# Nanobody edits against a FYVE, RhoGEF and PH domain-containing protein

The surface covered by this nanobody was a patch of beta strands and adjoining loops, where nonpolar and aromatic side chains lay among charged ones. It belonged to FYVE, RhoGEF and PH domain-containing protein 5-like isoform X1 from Notothenia coriiceps, and the sequence used may be a single domain of that protein.

Target sequence: MSITQVTVTEEGSISGALQRSKKTKRNWKKLWFLLRDKVLYTYRVQEEKVASESLPLLGFTVKLPEKQWGEEEANVFQLYHKNTLYYSFRAEDTYTAERWVNAMEEATVL

Starting nanobody: QVQLQESGGGLVQAGGSLRLSCAASGSISSDDYMGWYRQAPGKQREFVAISYDGGTLYAGSVKGRFTISRDNAKNTVYLQMNSLEPEDTAVYYCNVFQNGENYWGQGTQVTVSA

Co-folded model of the target and the binder:
């Protein structure tokens, strides 16, 4: 099997570590992500060659959490499909969160 | 409740082509996702292609070689696979994503020999 599930283009991609929680479970896991060509690839660690998940973002909506999520919502952003929360992400700082939000928002439309 | 039935898999030599089909039962609208994922032995299921509300999206590894198309009147999605290589060997799963839920077919085996 090809060892490269990550094809790095020098334009239009973003990668890095984020914490992710499924739906509303608040069970944060640190994972490595690559967003390329509107597909979000998930890796257990940066060194892995094969993504554990690939999620096309077309049609999703990026939202910031509402205040009921608690006091530490500054670096959290969420993927919704219609009215259903799919994933929550937490970045290590506000700058990183904004970069990911902008990139993911661009990936939700053609 | 959506039920999916794939067909069209098989054994083909590298460089060859196959066309997969997937018929869906149930209520499918144009703003539901219909698409294809694949899973090679010992690996996780990965995205291949999706058709959504007049648009299409492909995984980078298949772009230019695979073409997804959709016939809404028949609730059917197709995957034309050209220039097949051994690394395309996998079980291919039809997928519908509707109202936050994924529905999967049973899978159809595609084997590409050198």
């Amino acid at each position: 099997m090809s060892i490269t599930q990550v094809t790095v283009t020098e334009e239009g991609s973003i990668s890095g570590a984020l914490q992710r929680s499924k739906k509303t479970k608040r069970n944060w896991k640190k994972l490595w992500f690559l967003l390329r060509d509107k597909v979000l690839y998930t890796y257990r660690v940066q060194e892995e060659k094969v993504a554990s998940e690939s999620l096309p973002l077309l049609g999703f909506t990026v939202k910031l959490p509402e205040k009921q999520w608690g006091e530490e919502e500054a670096n959290v952003f969420q993927l919704y499909h219609k009215n259903t929360l799919y994933y929550s992400f937490r970045a290590e700082d506000t700058y990183t969160a904004e970069r990911w939000v902008n990139a993911m928002e661009e990936a939700t439309v053609l | 409740q959506v039920q999916l039935q794939e067909s069209g898999g098989g054994l083909v030599q590298a460089g060859g082509s196959l066309r997969l089909s997937c018929a869906a039962s149930g209520s499918i609208s144009s703003d539901d996702y219909m698409g294809w994922y694949r899973q090679a032995p010992g690996k996780q299921r990965e995205f291949v292609a999706i058709s959504y509300d007049g648009g299409t999206l492909y995984a980078g590894s298949v772009k230019g070689r695979f073409t997804i198309s959709r016939d809404n009147a028949k609730n059917t999605v197709y995957l034309q696979m050209n220039s097949l290589e051994p690394e395309d060997t996998a079980v291919y799963y039809c997928n519908v994503f509707q109202n936050g839920e994924n529905y999967w077919g049973q899978g159809t085996q595609v084997t590409v020999s050198a």

All structures and outcomes here came from computation, and none from an assay. Residues are numbered sequentially along each chain, not by an antibody scheme, and belong to the binder unless marked as the target's.

At the start, all three complementarity-determining loops (CDRs) reached the target. Tyr33 in CDR1 hydrogen-bonded to target His81 and the backbone of target Leu58. CDR2 covered target Lys38, Pro56 and Leu58, while CDR3 met target Phe60, His81 and Tyr86. Framework residues Gln44 and Phe47 extended the interface.

## Gly55Thr

When Gly55Thr was modeled, the complex with the target was stabilized. Glycine in CDR2 had only grazed target Leu110, whereas threonine packed against it, probably burying more nonpolar surface. This variant became the running best.

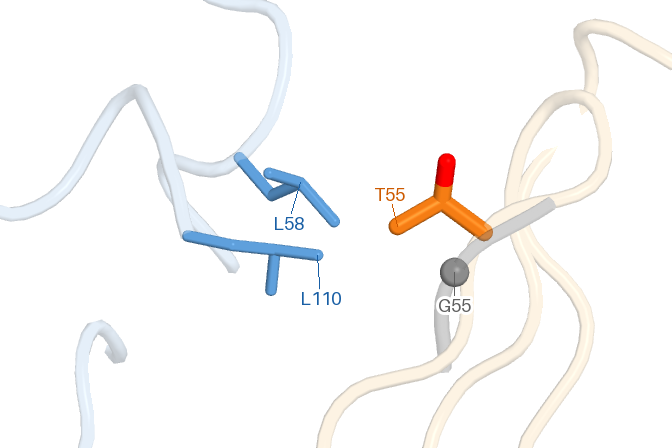
Gly55Thr, with the old residue in gray, the new side chain in orange and target Leu58 and Leu110 in blue. In every panel, a dashed line is a polar contact in that particular model; the description keeps to bonds found in a majority of the models.

## Tyr33Asp + Tyr52Lys

Tyr33Asp + Tyr52Lys was a large predicted loss for binding. Tyr33 and its CDR2 partner Tyr52 had each rested on target Leu58 and hydrogen-bonded to target His81. The variant could not be placed reliably on the target. Exchanging both rings for charges plausibly removed too much packing, though their effects were not separated.

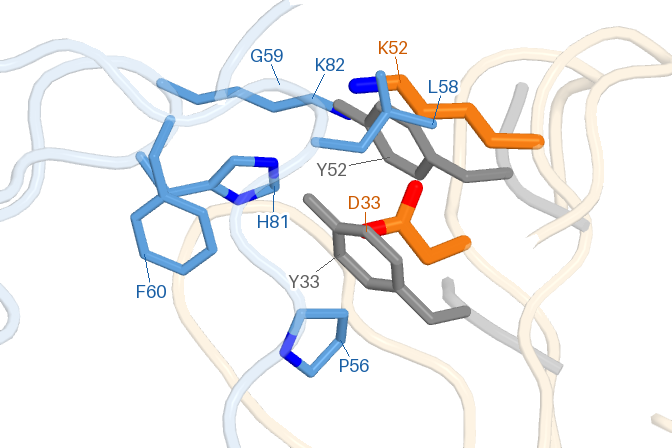
Tyr33Asp + Tyr52Lys beside target Pro56, Leu58, Gly59 and His81.

## Asn102Asp

With Asn102Asp, the predicted affinity for the target fell. Asparagine in CDR3 had made marginal contact with target Ser54, while aspartate hydrogen-bonded to target Tyr86. That new bond did not explain the loss; the cost of taking a charge partly out of water was one possibility.

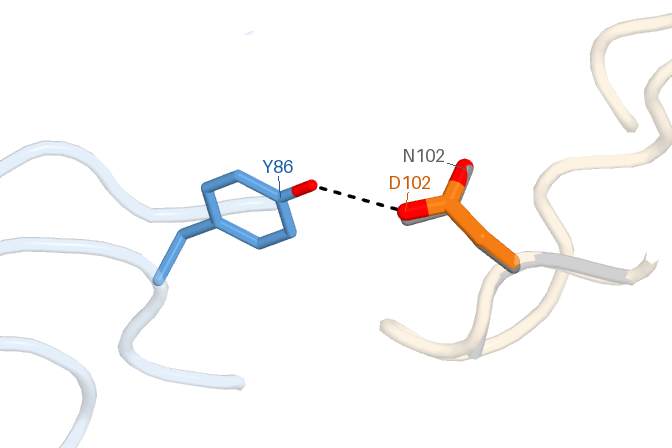
Asn102Asp near target Tyr86, with the old binder laid onto the new pose.

## Tyr33Ile + Leu57Tyr

Modeling Tyr33Ile + Leu57Tyr gave a severely destabilized complex. No dependable binding arrangement emerged. Isoleucine lacked the hydroxyl for Tyr33's bonds to target Leu58 and His81, and tyrosine added bulk in CDR2 where Leu57 had leaned on target Lys38. Either could have contributed.

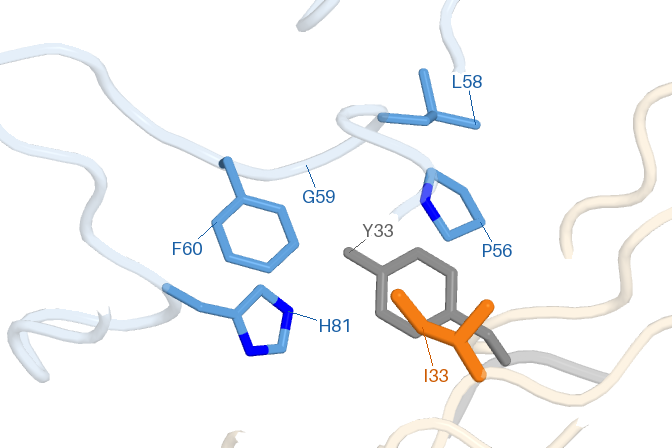
Tyr33Ile beside target Pro56, Leu58, Phe60 and His81.

## Asp31Gln + Ile50Trp

Asp31Gln + Ile50Trp was a computed loss for binding. In CDR1, glutamine kept little of aspartate's contact with target Lys82. In CDR2, tryptophan lay on target Pro56 as isoleucine had, but Tyr33 lost its hydrogen bond to target His81. The larger ring may have disturbed that tyrosine, although neither edit was isolated.

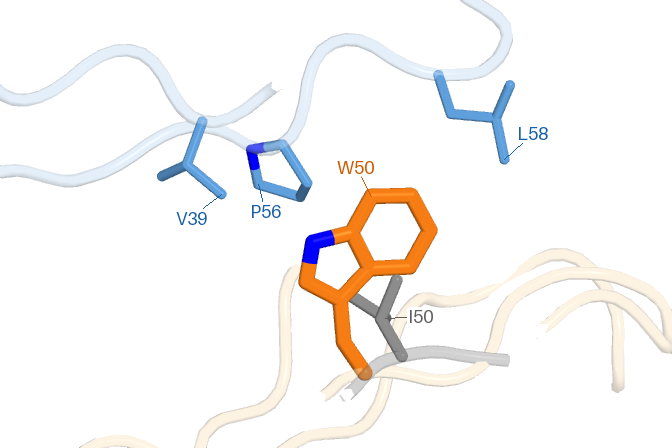
Ile50Trp beside target Val39, Pro56 and Leu58.

## Ser30Asp + Thr56Leu

With Ser30Asp + Thr56Leu, the expected affinity rose. Position 30 in CDR1 had no consistent target contact before or after, and position 56 in CDR2 only brushed target Leu110 in both forms. The contacts left the gain unexplained. Both edits entered the running best.

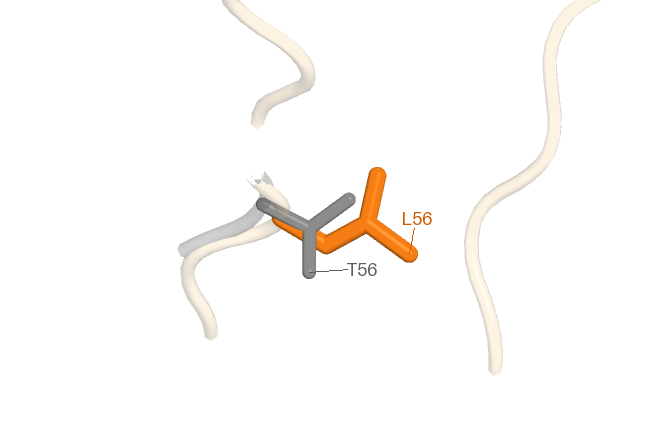
Thr56Leu, with no target residue close enough to be drawn.

## Ile28Val + Thr55Leu

When Ile28Val + Thr55Leu was modeled, the complex was stabilized. Position 28 in CDR1 remained without a lasting contact. Leucine, like threonine, packed against target Leu58 and Leu110, and elsewhere Asn102 settled onto target Ser54. A fully nonpolar side chain may have suited those two leucines better, but the gain belonged to the pair, and both edits were carried forward.

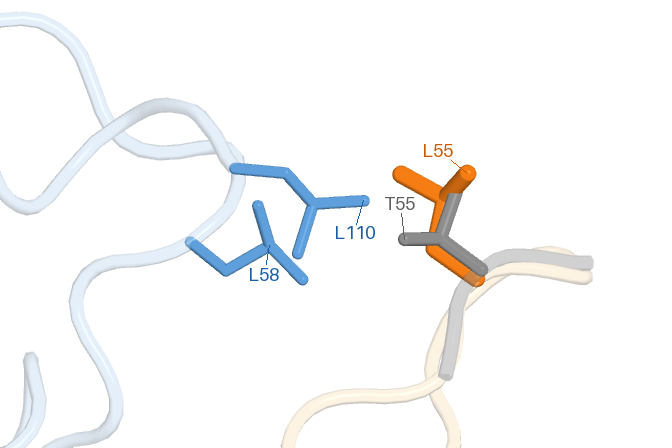
Thr55Leu beside target Leu58 and Leu110.

## Tyr33Arg + Tyr52Phe

Tyr33Arg + Tyr52Phe was a predicted loss for binding. Arginine hydrogen-bonded to the target backbone at Pro56 and Leu58, and phenylalanine still covered target Leu58 and Gly59, but neither retained a bond to target His81. The binder shifted, gaining a salt bridge from Asp32 to target Lys82 while Gln44 left target Tyr43 and Glu48. The new contacts apparently did not make up for the old.

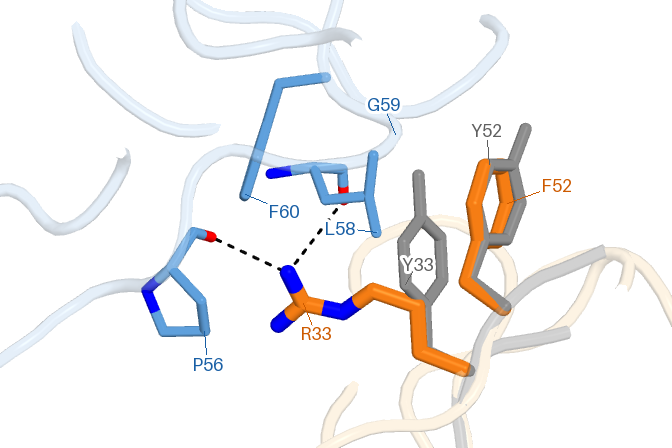
Tyr33Arg + Tyr52Phe near target Pro56, Leu58 and Gly59, with the old binder laid onto the new pose.

## Leu57Arg + Asn102His

With Leu57Arg + Asn102His, the computed affinity fell sharply. Leu57 had contacted target Lys38 and Leu110, and Asn102 had bonded to the backbone of target Ser54. The variant's placement was too uncertain to assign contacts. Arginine might have been repelled by the lysine, or histidine might have fitted the asparagine site poorly.

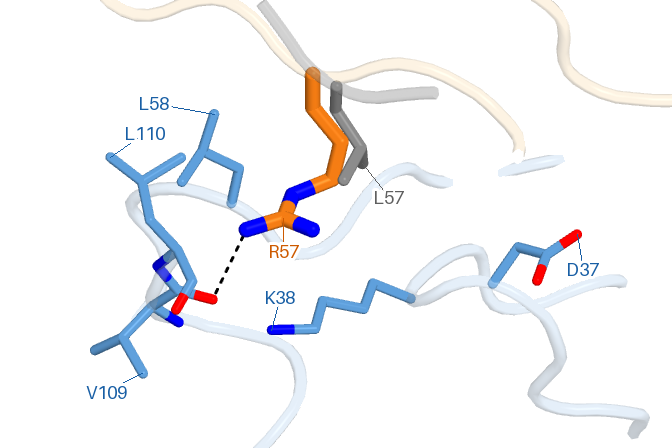
Leu57Arg beside target Asp37, Lys38 and Leu110.

## Asp31Leu + Ile50Thr

Asp31Leu + Ile50Thr destabilized the modeled complex. Leucine gave up Asp31's salt bridge to target Lys82, and the smaller, more polar threonine no longer rested on target Pro56. The binder also moved, taking Tyr33 off that proline and framework Tyr37 off target Ser54. Lost cover over the proline may have mattered, but this pair could not establish that.

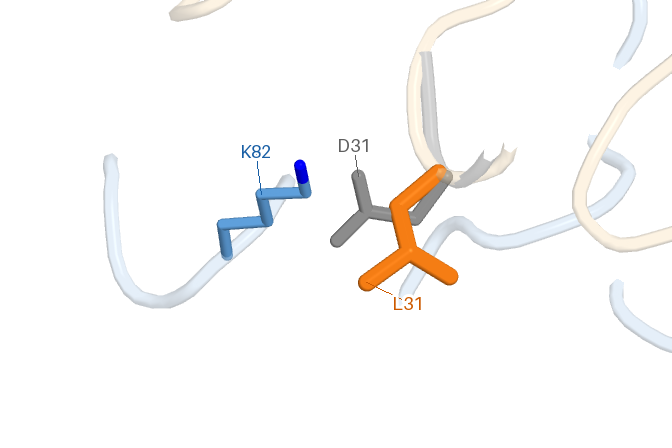
Asp31Leu near target Lys82, with the old binder laid onto the new pose.

## Tyr52Ser + Gly100Asn

Tyr52Ser + Gly100Asn was a major predicted loss for binding. Serine kept none of the tyrosine's contacts with target Leu58, Gly59 and His81. Asn100 in CDR3 packed against target Tyr86, which glycine had only skimmed, but framework hydrogen bonds to target Asp37, Glu48 and Lys49 disappeared. The missing ring was a plausible cause, though Tyr52Ser was never tried alone.

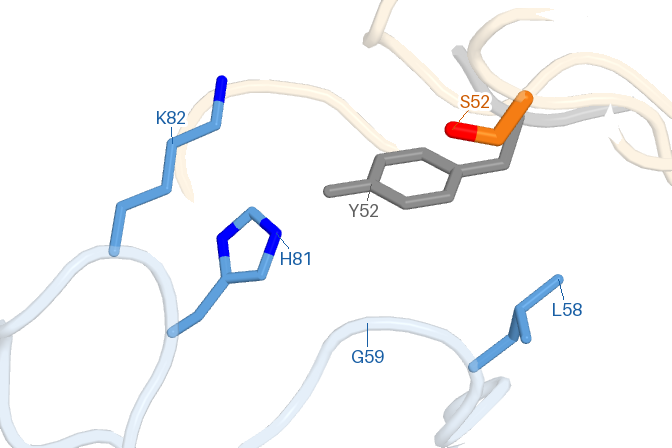
Tyr52Ser beside target Leu58, Gly59 and His81.

## Leu56Val + Phe97Ile

With Leu56Val + Phe97Ile, the predicted affinity dropped steeply. Position 56 stayed at the fringe of target Leu110. Phe97 in CDR3 had spanned target Leu55, Pro56, Phe60 and Tyr86, whereas isoleucine scarcely reached the last of these, and the binder shifted. This suggested that a shorter, branched side chain could not cover the patch, although the edits came together.

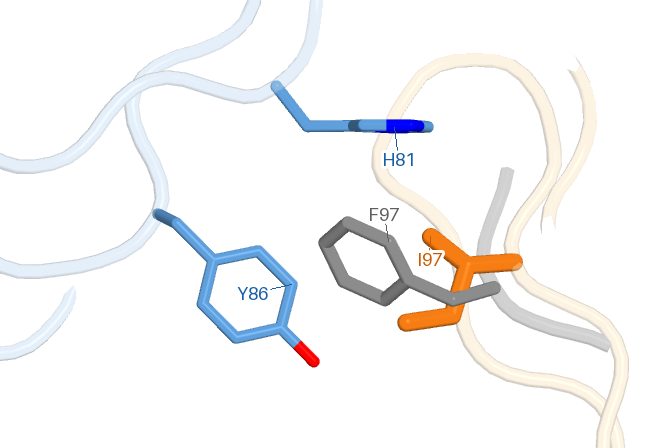
Phe97Ile near target His81 and Tyr86, with the old binder laid onto the new pose.

## Tyr33Met + Tyr52His

When Tyr33Met + Tyr52His was modeled, the complex was greatly destabilized. Methionine lay against target Leu55, Pro56 and Phe60 but made neither of Tyr33's hydrogen bonds. Histidine bonded to target His81 and the backbone of target Leu58, yet lost Tyr52's packing on target Leu58 and Gly59. Binder Leu55 also left target Leu110. Each tyrosine's ability to pack and bond at once seemed hard to replace.

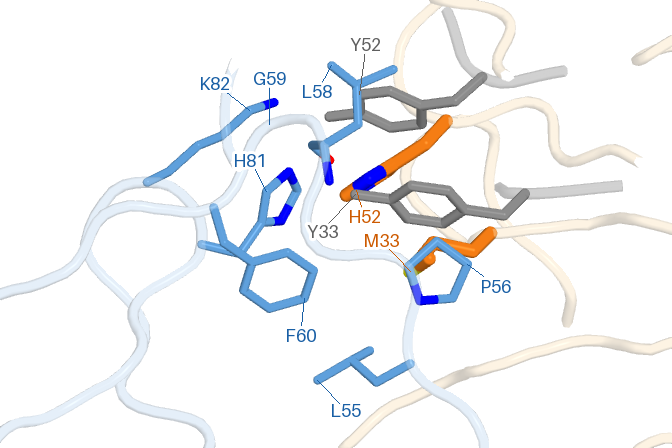
Tyr33Met + Tyr52His beside target Leu55, Pro56, Leu58, Phe60 and His81.

## Tyr33Trp + Asn102Gln

Tyr33Trp + Asn102Gln was a computed loss for binding. Tryptophan kept the bond to the backbone of target Leu58 and touched target His81 without bonding to it. The longer glutamine bonded to target Tyr86 instead of target Ser54. The binder moved and Gln44 lost target Tyr43 and Glu48, perhaps because the larger side chains needed a different fit.

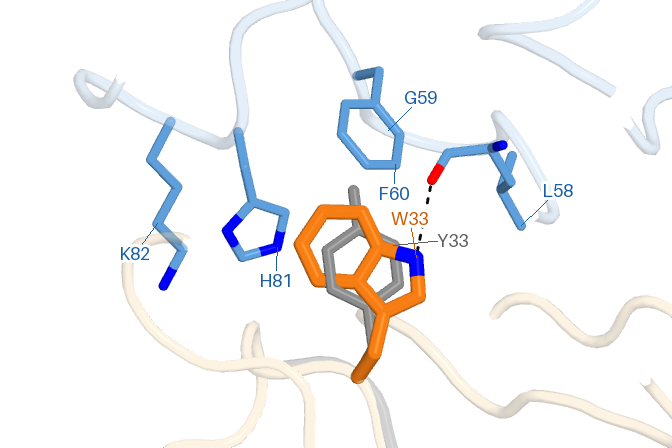
Tyr33Trp near target Leu58 and His81, with the old binder laid onto the new pose.

## Asp31Tyr + Leu55Phe

With Asp31Tyr + Leu55Phe, the expected affinity fell a long way. Tyrosine forfeited the salt bridge to target Lys82, and phenylalanine kept contact with target Leu110 but not target Leu58. In the shifted complex, Tyr33, Tyr37 and Gln44 all lost packing partners. A rigid ring at position 55 may have fitted worse than leucine, with the lost charge possibly adding to the cost.

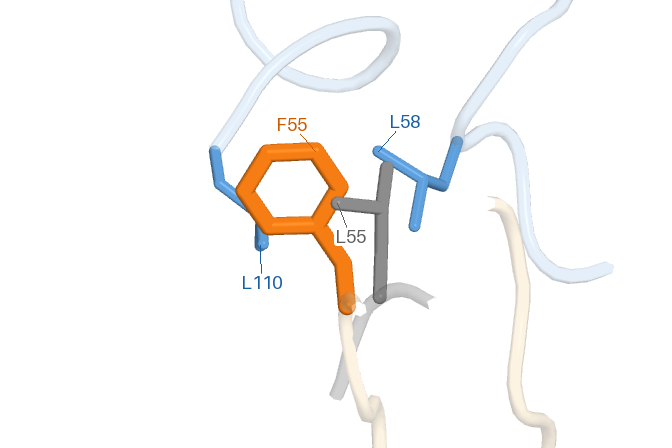
Leu55Phe beside target Leu58 and Leu110.

## Leu57Ser + Phe97Tyr

Modeling Leu57Ser + Phe97Tyr gave a stabilized complex. Serine only grazed target Lys38, Leu58 and Leu110. Tyr97 kept the packing on target Leu55 and Pro56, traded target Phe60 and Tyr86 for target Glu53 and Ser54, and hydrogen-bonded to the glutamate. A hydroxyl facing a carboxylate offered a likely explanation, though its share was not isolated. Both edits joined the running best.

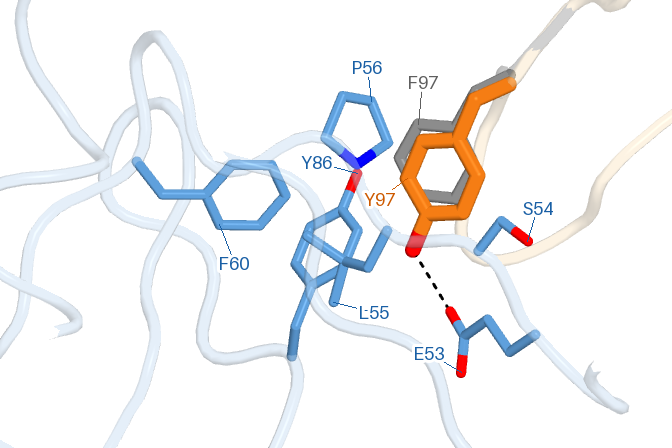
Phe97Tyr beside target Glu53, Ser54, Leu55 and Pro56.

## Leu55Arg + Leu56Phe

Leu55Arg + Leu56Phe was predicted to be roughly binding-neutral. Arginine lost target Leu58 but still lay against target Leu110, possibly through its nonpolar stem. Phenylalanine remained as peripheral to target Leu110 as Leu56 had been. Neither edit was kept.

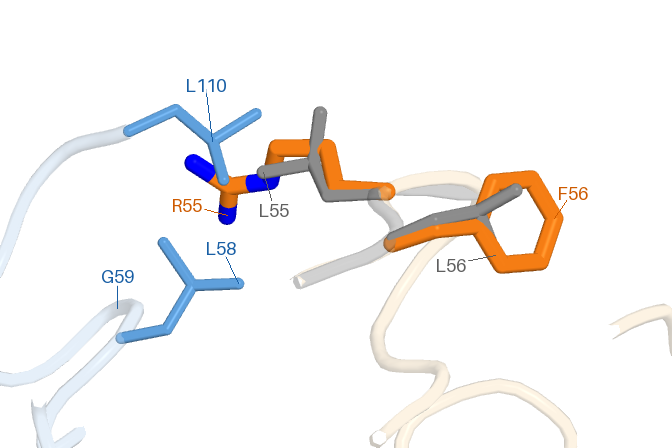
Leu55Arg + Leu56Phe beside target Leu58, Gly59 and Leu110.

## Tyr33Val + Asn102Gln

With Tyr33Val + Asn102Gln, the predicted affinity fell heavily. No trustworthy placement was found. Valine had neither the reach to cover target Pro56, Leu58 and Phe60 nor Tyr33's hydroxyl, and glutamine altered the side chain bonded to target Ser54. The same glutamine had accompanied a milder loss with Trp33, hinting that size at position 33 mattered, although the running best had since changed.

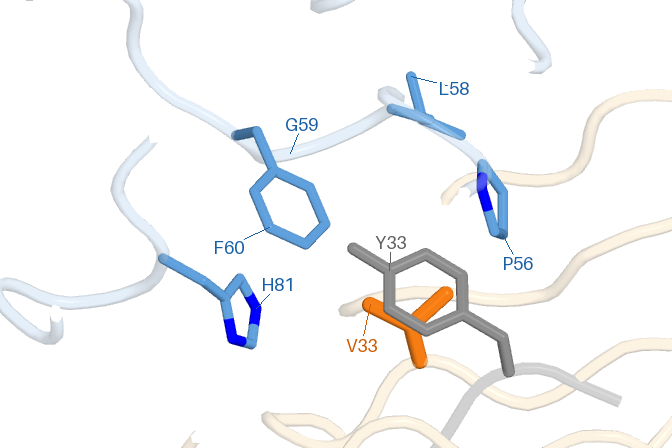
Tyr33Val beside target Pro56, Leu58, Phe60 and His81.

## Asp31Tyr

When Asp31Tyr was modeled alone, the stability of the complex was essentially unaffected. The salt bridge to target Lys82 gave way to a glancing contact, so it appeared dispensable here. This pointed toward Leu55Phe, or the combination, in the earlier large loss, though that variant lacked Ser57 and Tyr97. The edit was not kept.

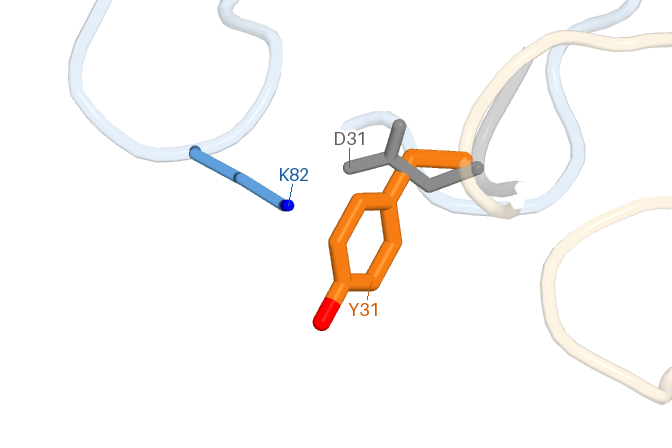
Asp31Tyr beside target Lys82.

## The overall best design

The best design came from the Leu57Ser + Phe97Tyr variant and differed from the start by Ile28Val + Ser30Asp + Gly55Leu + Thr56Leu + Leu57Ser + Phe97Tyr. Its predicted binding was far better than the starting nanobody's, and its interface was modeled with confidence.

Final sequence: QVQLQESGGGLVQAGGSLRLSCAASGSVSDDDYMGWYRQAPGKQREFVAISYDGLLSYAGSVKGRFTISRDNAKNTVYLQMNSLEPEDTAVYYCNVYQNGENYWGQGTQVTVSA

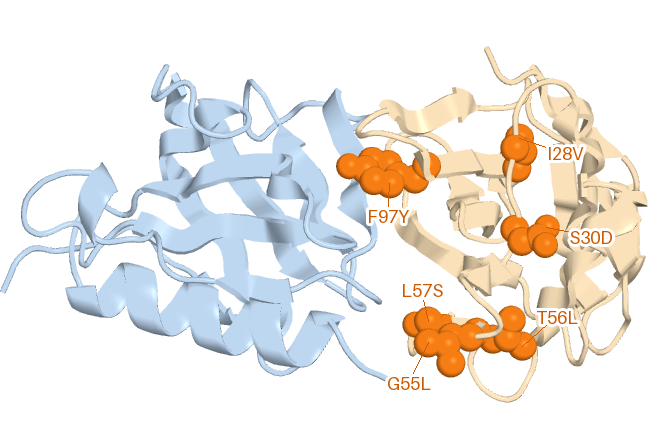
The final complex, with the target in pale blue, the binder in pale orange and side chains that differ from the start as orange spheres.

## What this target wants from a binder

The predictions favored tyrosines at binder positions 33 and 52, packing around target Leu58 while hydrogen-bonding to target His81. They also favored an aromatic ring at 97 over target Leu55 and Pro56, with tyrosine adding a bond to target Glu53. Position 55 benefited from a side chain reaching target Leu110; leucine was retained, and arginine was tolerated alongside Phe56.

Around this core, the best model kept Ile50 on target Pro56 and a neutral Asn102 at target Ser54. Framework residues, including Tyr37, Gln44, Arg45 and Phe47, supplied further contacts but were never edited. Position 56 appeared permissive, as did position 31 in the final design.

The predictions argued against replacing Tyr33 or Tyr52, since every such variant lost ground, and against aspartate at 102. Variants carrying Trp50, Thr50, Phe55, Arg57, Tyr57, Ile97, His102 or Gln102 also fared worse. Apart from Asn102Asp, these warnings rested on paired edits. Several losing variants gained hydrogen bonds or salt bridges, so the safer course in these models was to add polar contacts while preserving the aromatic packing and the binder's position on the target.